The starting design is a helical minibinder of 89 residues, and its target is a DUF1905 domain-containing protein from Actinomycetota.

Target sequence: MDRYTVTAEVWLHPGEAGWHFVTLPSQVADQVRARNEGSGKPFGSVPARIELGGSAWSTSLFPDSKRDTYLVPIKAQVRGREGIEDGDEVTLTIVLR

Starting binder sequence: SEEMEELKEQLEEAIDLLEESVEAVAKKLRGDKKALRILNKYSRELFREIRRFERRLERGELTEEETEEFVQEVENFILAMILFLVMQQ

The predicted pose of the binder on its target:
Amino acid sequence: MDRYTVTAEVWLHPGEAGWHFVTLPSQVADQVRARNEGSGKPFGSVPARIELGGSAWSTSLFPDSKRDTYLVPIKAQVRGREGIEDGDEVTLTIVLR
Amino acid sequence: SEEMEELKEQLEEAIDLLEESVEAVAKKLRGDKKALRILNKYSRELFREIRRFERRLERGELTEEETEEFVQEVENFILAMILFLVMQQ
């Protein structure tokens, strides 16, 4: 299965850039890792399409090796359209490419 | 079109941020030869892709969808690079 639905809290990465992420639950992260093995993408990133509310966009899942998971970036354009802020709980679908 | 002009502006901004971010990350990785080699390899490859993409864009050879995807590729690289730096700590 290359399609995963996740409900998680949006959080703001500390720093000046204003990056917002959702952290994948461990079971989903394990499946993403197994599928991504040997992909050769820079820094271990995993290409994906994300569906959230009425928005859909292409991005990458970014490894967080210290927590053994992946982060899903939620770009500002999507946050504006969907009314998403730091601390909100969202449901999104991840489609691996 | 108006959408293409917005995408071109987004691309220019992403490239500027990429240049600034590569310099900043390289500075923070000073003394870590392995990490710097990885950074230099991938950043040089991306800059070559950017130059090729810019030539095609100037020739009108690219769709809005292709341009949006490339903007996203540059932005994803920047984030991957920054997170790579964080994982060195």
């Amino acid at each position: 299965m290359d399609r995963y639905t996740v409900t998680a809290e949006v959080w703001l990465h500390p720093g000046e850039a204003g990056w917002h992420f959702v952290t994948l639950p461990s079971q989903v992260a394990d499946q993403v890792r197994a599928r991504n093995e040997g992909s050769g993408k820079p820094f271990g990133s995993v290409p994906a399409r994300i569906e959230l509310g009425g928005s859909a966009w292409s991005t990458s899942l970014f490894p967080d090796s210290k927590r053994d998971t992946y982060l899903v970036p939620i770009k500002a354009q999507v946050r504006g359209r969907e009314g998403i802020e730091d601390g909100d709980e969202v449901t999104l679908t991840i489609v691996l490419r | 079109s108006e959408e293409m002009e917005e995408l071109k502006e987004q691309l220019e901004e992403a490239i500027d941020l990429l240049e600034e971010s590569v310099e900043a990350v390289a500075k923070k990785l000073r003394g870590d030869k392995k990490a710097l080699r990885i950074l230099n390899k991938y950043s040089r490859e991306l800059f070559r892709e950017i130059r090729r993409f810019e030539r095609r864009l100037e020739r009108g050879e690219l769709t809005e969808e292709e341009t949006e995807e490339f903007v996203q590729e540059v932005e994803n690289f920047i984030l991957a690079m920054i997170l790579f730096l964080v994982m060195q700590q």

The binder meets the target with its second and third helices. Binder residues I38, Y42, F77, A80, M81 and F84 gather around F43, in a loop of the target. Along the third helix, N76, L79, A80 and L83 lie against the target's strands, all touching its F62, and the backbone of the binder's Q89 hydrogen-bonds to the target's K66. Every structure and binding outcome here is a prediction, not a measurement.

Each mutant is compared with the parent sequence, meaning the best design up to that point. Mutations are always in the binder.

What does A80Q/M87L do to the starting design? Predicted affinity is lower. A80 sits against the target's F43 and F62, while M87 only grazes its P63, D64 and K66. The mutant cannot be placed on the target with confidence, so its contacts are unknown. Glutamine may be too long for the space by those rings, but either mutation could be responsible.

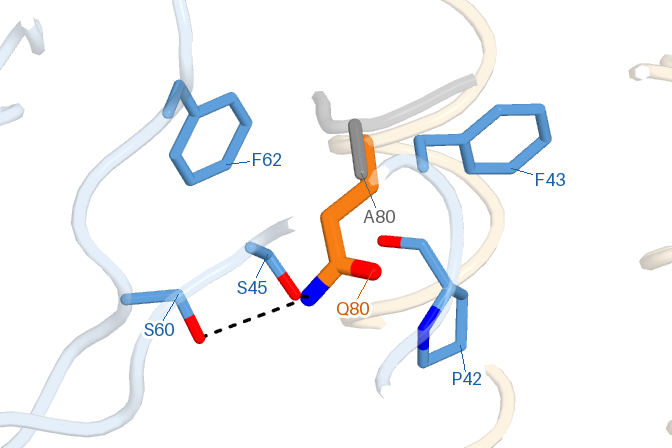
A80Q is shown near the target's P42, F43, S60 and F62, with the old side chain gray, the new one orange and target residues blue. Here and below, any dashes link polar atoms that lie close in one sampled model; the text follows the consensus of the predictions, so the two can differ.

How does M81Y fare? This mutant is expected to be a weaker binder. M81 rests on the target's F43, and with tyrosine there the model finds no reliable arrangement. Aromatic rings often pair well, but a stiff, bulky one may not fit where flexible methionine does.

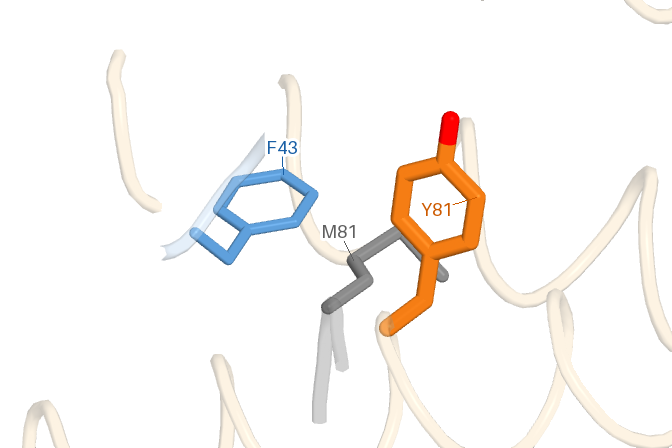
M81Y is shown with the target's F43.

What happens with A80G/M81A? Predicted affinity is much higher, and this mutant becomes the parent sequence. G80 only brushes the target's F43 and F62, which alanine lay against, while A81 keeps methionine's contact with F43. The binder's L39 now reaches F43 too. Trimming these side chains plausibly lets the target's ring settle between the helices, although the gain cannot be assigned to either mutation alone.

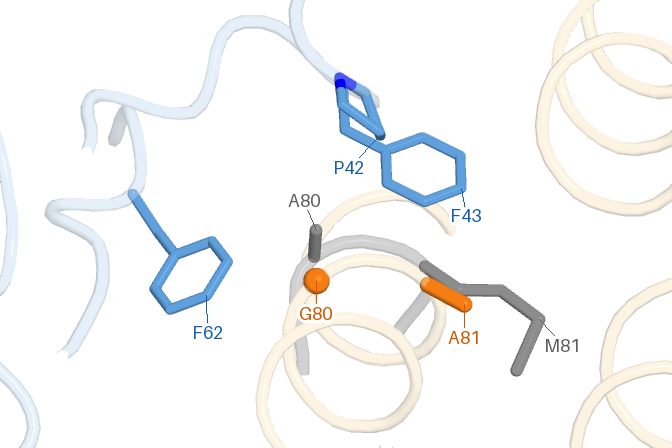
A80G/M81A is shown beside the target's P42, F43 and F62.

Does Y42F make a difference? Predicted affinity is about the same, so the parent sequence stays. Phenylalanine lies along the target's K41, P42 and F43 just as tyrosine does. The two differ only by a hydroxyl group, which appears to contribute little here.

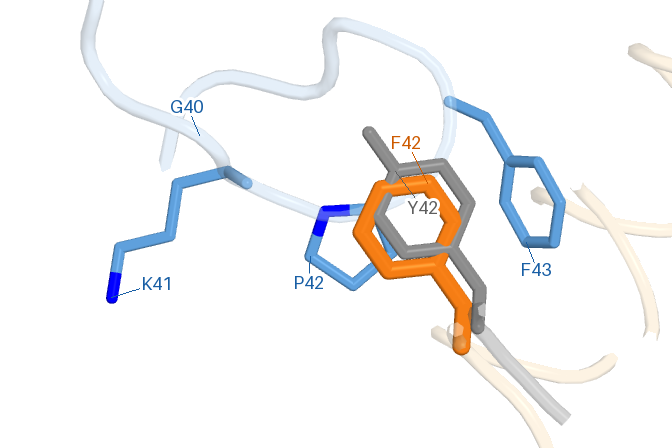
Y42F is shown against the target's G40, K41, P42 and F43.

What comes of M87E? The mutant is expected to bind about as well as the parent sequence and is not kept. Methionine touches the target's D64 and K66, whereas glutamate hydrogen-bonds to its H13, and the binder shifts. Binder residues Q72, N76 and L85 gain contacts with the target's T59, F62 and F43, respectively. Meanwhile the binder's I38 and L39 leave F43, and its F77 leaves the target's P42. The gains and losses seem to cancel.

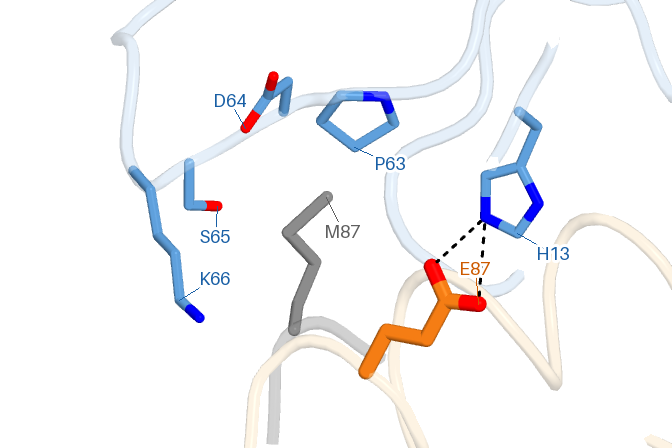
M87E is shown with the target's H13, D64 and K66.

And Q89W, at the tip of the binder? It is expected to be a weaker binder. In the parent sequence, Q89 hardly reaches the target's K66, whereas tryptophan lies against its W11, H13 and L71. The binder moves, bringing N76 against the target's S60 and F84 against its F62 and P63. However, binder residues I38 and L39 lose the target's F43, and M87 loses its D64. The new patch apparently does not repay the disturbance to the existing fit.

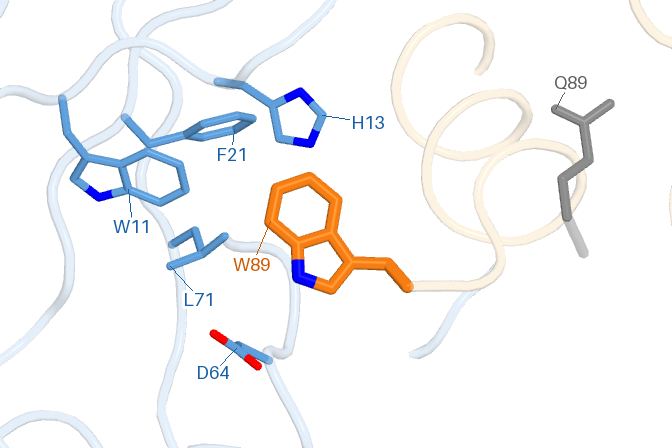
Q89W is shown near the target's W11, H13 and L71, with the old binder laid onto the new pose.

Where does Y42L/L79A lead? Predicted affinity drops. L42 keeps the target's P42 and F43 but loses its K41. L79 spans the target's W19, F21, F62 and P73, and of these alanine reaches only W19 and P73. The binder's I78 and L83 pick up the target's W19 and L71, respectively, but its I38 and L39 come away from F43. Both replacements offer less nonpolar surface, which may explain the decline, though their shares cannot be separated.

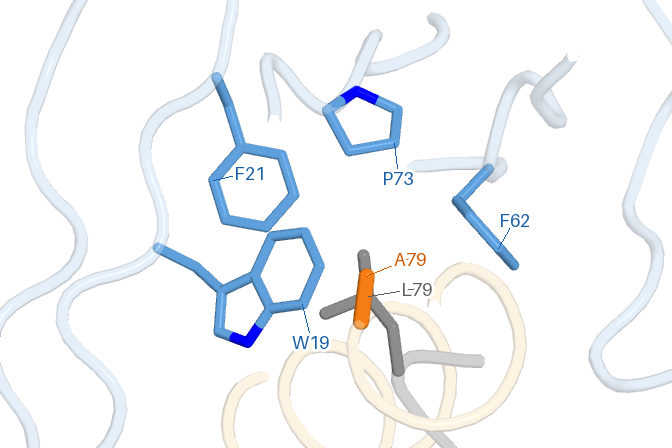
L79A is shown among the target's W19, F21, F62 and P73.

How about Y42R? This mutant is expected to be a much weaker binder. Tyrosine covers the target's K41, P42 and F43, while arginine yields no trustworthy complex. A flexible, positively charged chain is probably a poor substitute for a ring against proline and phenylalanine, especially beside a lysine of like charge.

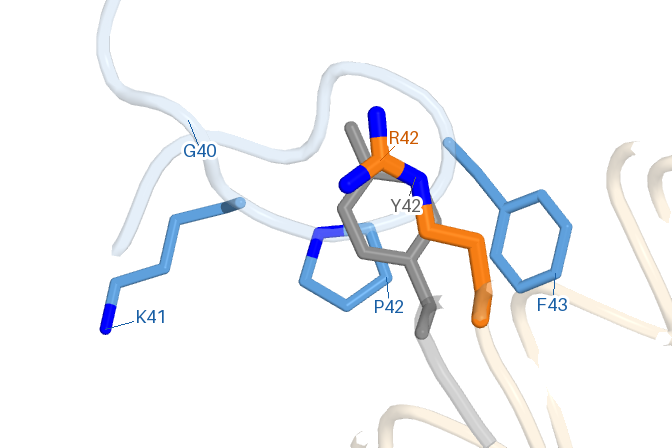
Y42R is shown beside the target's G40, K41, P42 and F43.

What is the effect of F84L? Predicted affinity is lower. Leucine still touches the target's F43, as phenylalanine does, but the binder's L39 and A81 both lose hold of that ring. This suggests that F84 helps seat F43 against the other binder residues, a job that a smaller nonpolar side chain does less well.

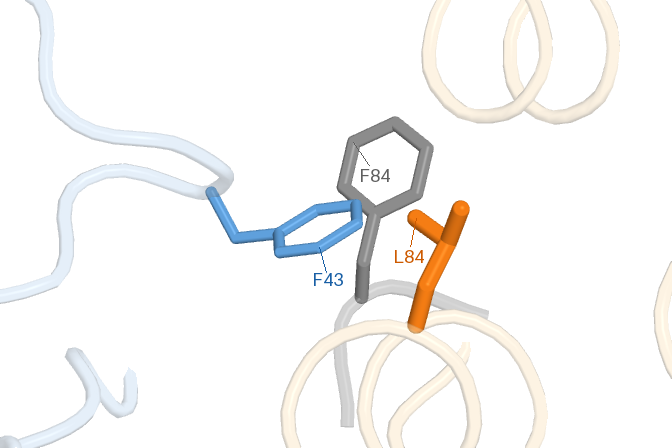
F84L is shown next to the target's F43.

What follows from Y42H/M87R? Predicted affinity is essentially unchanged, and the parent sequence is retained. Histidine keeps tyrosine's contacts with the target's P42 and F43, though not K41. Arginine exchanges methionine's contacts with the target's D64 and K66 for hydrogen bonding to the backbone of its F43 and P63. The result fits a preference for a ring at binder position 42, but one mutation could be masking the other.

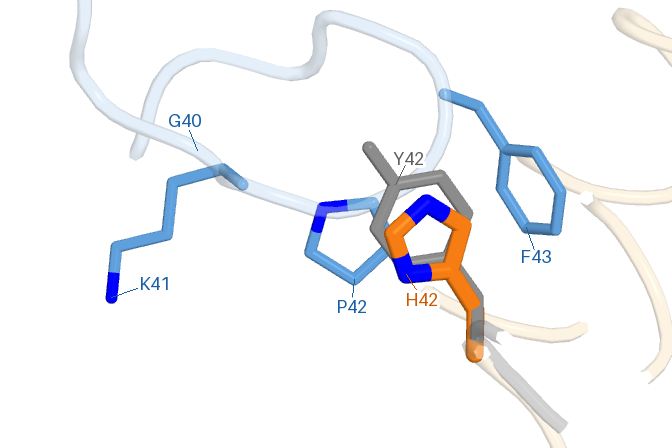
Y42H is shown with the target's G40, K41, P42 and F43.

How does the design respond to G80W? Predicted affinity falls sharply. Glycine makes only glancing contact with the target's F43 and F62, and with tryptophan the binding arrangement becomes uncertain. Read alongside the mutants carrying Q80 and G80, this suggests that the helix passes too close to those rings to accommodate a large side chain.

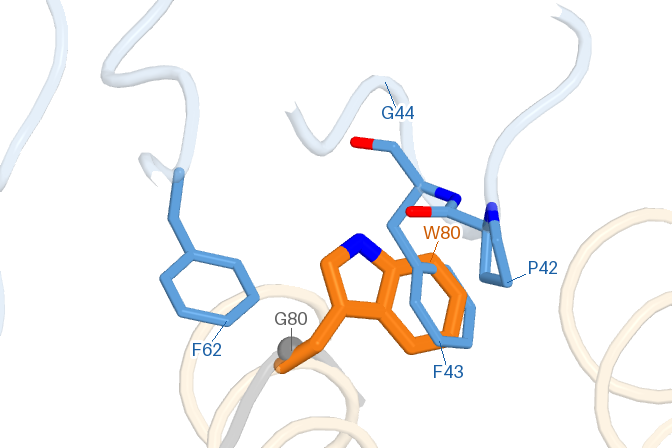
G80W is shown by the target's P42, F43, G44 and F62, with the mutant laid onto the earlier design's pose.

What does L39G bring? A much weaker binder is expected. L39 leans on the target's F43, and the glycine mutant has no dependable placement. Glycine removes that nonpolar surface and may also loosen the second helix. Having no side chain evidently suits one helical position far better than another.

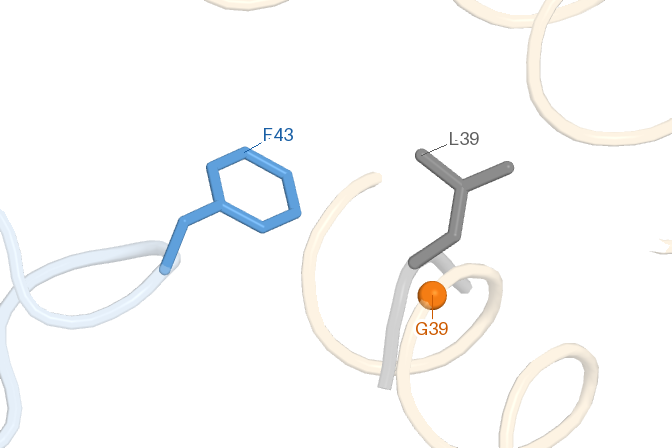
L39G is shown near the target's F43, with the mutant laid onto the earlier design's pose.

Does N76D change the picture? This mutant is expected to be a stronger binder and becomes the parent sequence. Asparagine touches the target's T59. Aspartate keeps that contact and adds hydrogen bonding to both the side chain and the backbone of the target's S60. The two residues are nearly the same size, so the likely advantage is chemical: a carboxylate is a good acceptor for serine's hydroxyl and backbone NH.

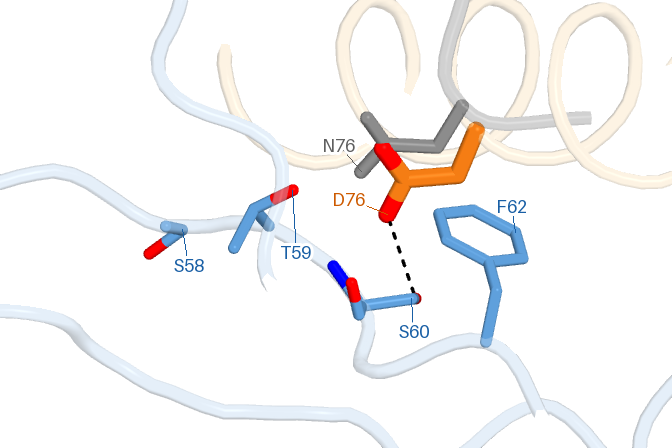
N76D is shown with the target's S58, T59, S60 and F62.

What happens when V86E is added? Predicted affinity rises, and this mutation is carried forward too. Valine only skims the target's H13 and K66. Glutamate lies against H13 and hydrogen-bonds to it, while its backbone hydrogen-bonds to K66. The binder's D76 also gains contact with the target's F62, and its M87 with the target's S65. A longer, polar side chain seems to suit these loops, and unlike M87E, it reaches H13 without pulling other binder residues off the target's F43.

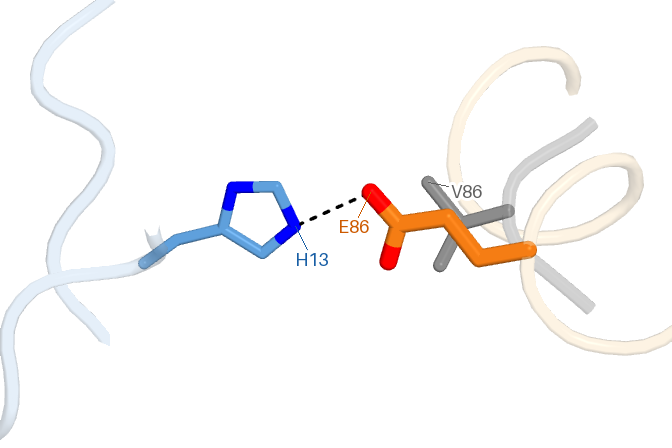
V86E is shown beside the target's H13.

How does L39I/L79F compare? Predicted affinity is far lower. Isoleucine touches the target's F43, as leucine does. F79 keeps the target's W19, F62 and P73 but loses its F21, and the binder's L83 gains the target's L71. These modest contact changes do not explain so large a drop. Isoleucine's branching near the backbone or phenylalanine's bulk could be at fault, but neither is tested alone.

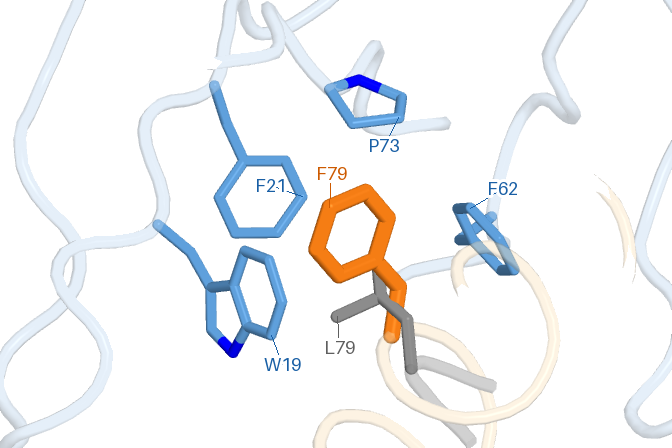
L79F is shown among the target's W19, F21, F62 and P73.

What about L79W/F84V? It is expected to be a much weaker binder. In the parent sequence, L79 nestles among the target's W19, F21, F62 and P73, and F84 meets its F43. The prediction for the mutant is too uncertain to read contacts from. Tryptophan may overfill the first site, and valine may underfill the second, as leucine seems to, but the two effects cannot be told apart.

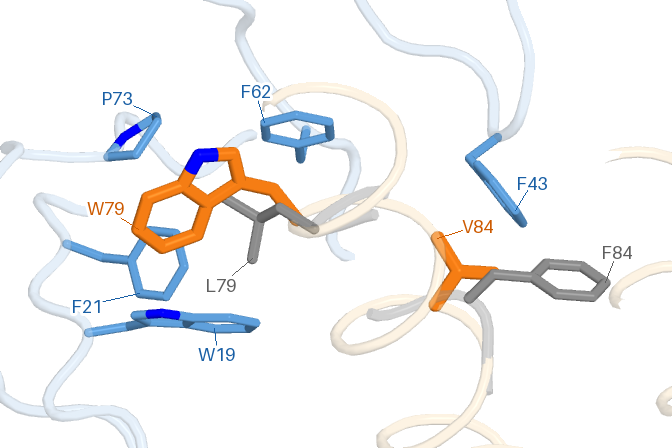
L79W/F84V is shown with the target's W19, F21, F43, F62 and P73.

The best design overall carries N76D/A80G/M81A/V86E. Its interface is modelled with confidence, and its predicted affinity is much higher than that of the starting design.

Final binder sequence: SEEMEELKEQLEEAIDLLEESVEAVAKKLRGDKKALRILNKYSRELFREIRRFERRLERGELTEEETEEFVQEVEDFILGAILFLEMQQ

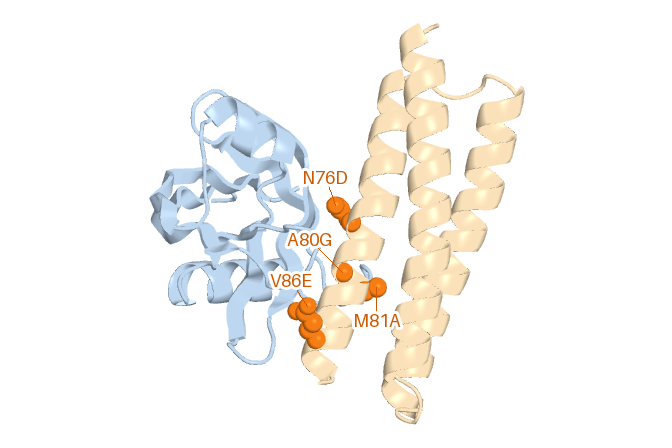
The whole final complex is shown with the target pale blue, the binder pale orange and the side chains that differ from the start as orange spheres.

For this target, the predictions favor a roomy, nonpolar cradle for its F43, built from binder residues I38, L39, Y42, F77, A81 and F84. Within it they favor leucine at 39, phenylalanine at 84 and a ring at 42, where tyrosine and phenylalanine do equally well. Positions 80 and 81 do best when small, with glycine and alanine as a pair.

Against the target's strands, the favored design keeps leucines at binder positions 79 and 83, both touching the target's F21 and F62. Every mutant replacing L79 has lower predicted affinity, although each also carries a second mutation. Toward the edges, the predictions favor acidic side chains with hydrogen-bonding partners: D76 for the target's S60, and E86 for its H13. Binder position 87 appears more tolerant.

The changes to avoid are bulk at 80 or 81, arginine at 42, glycine at 39, a smaller side chain at 84 and tryptophan at 89. New contacts appear to help most when they leave the fit around the target's F43 intact.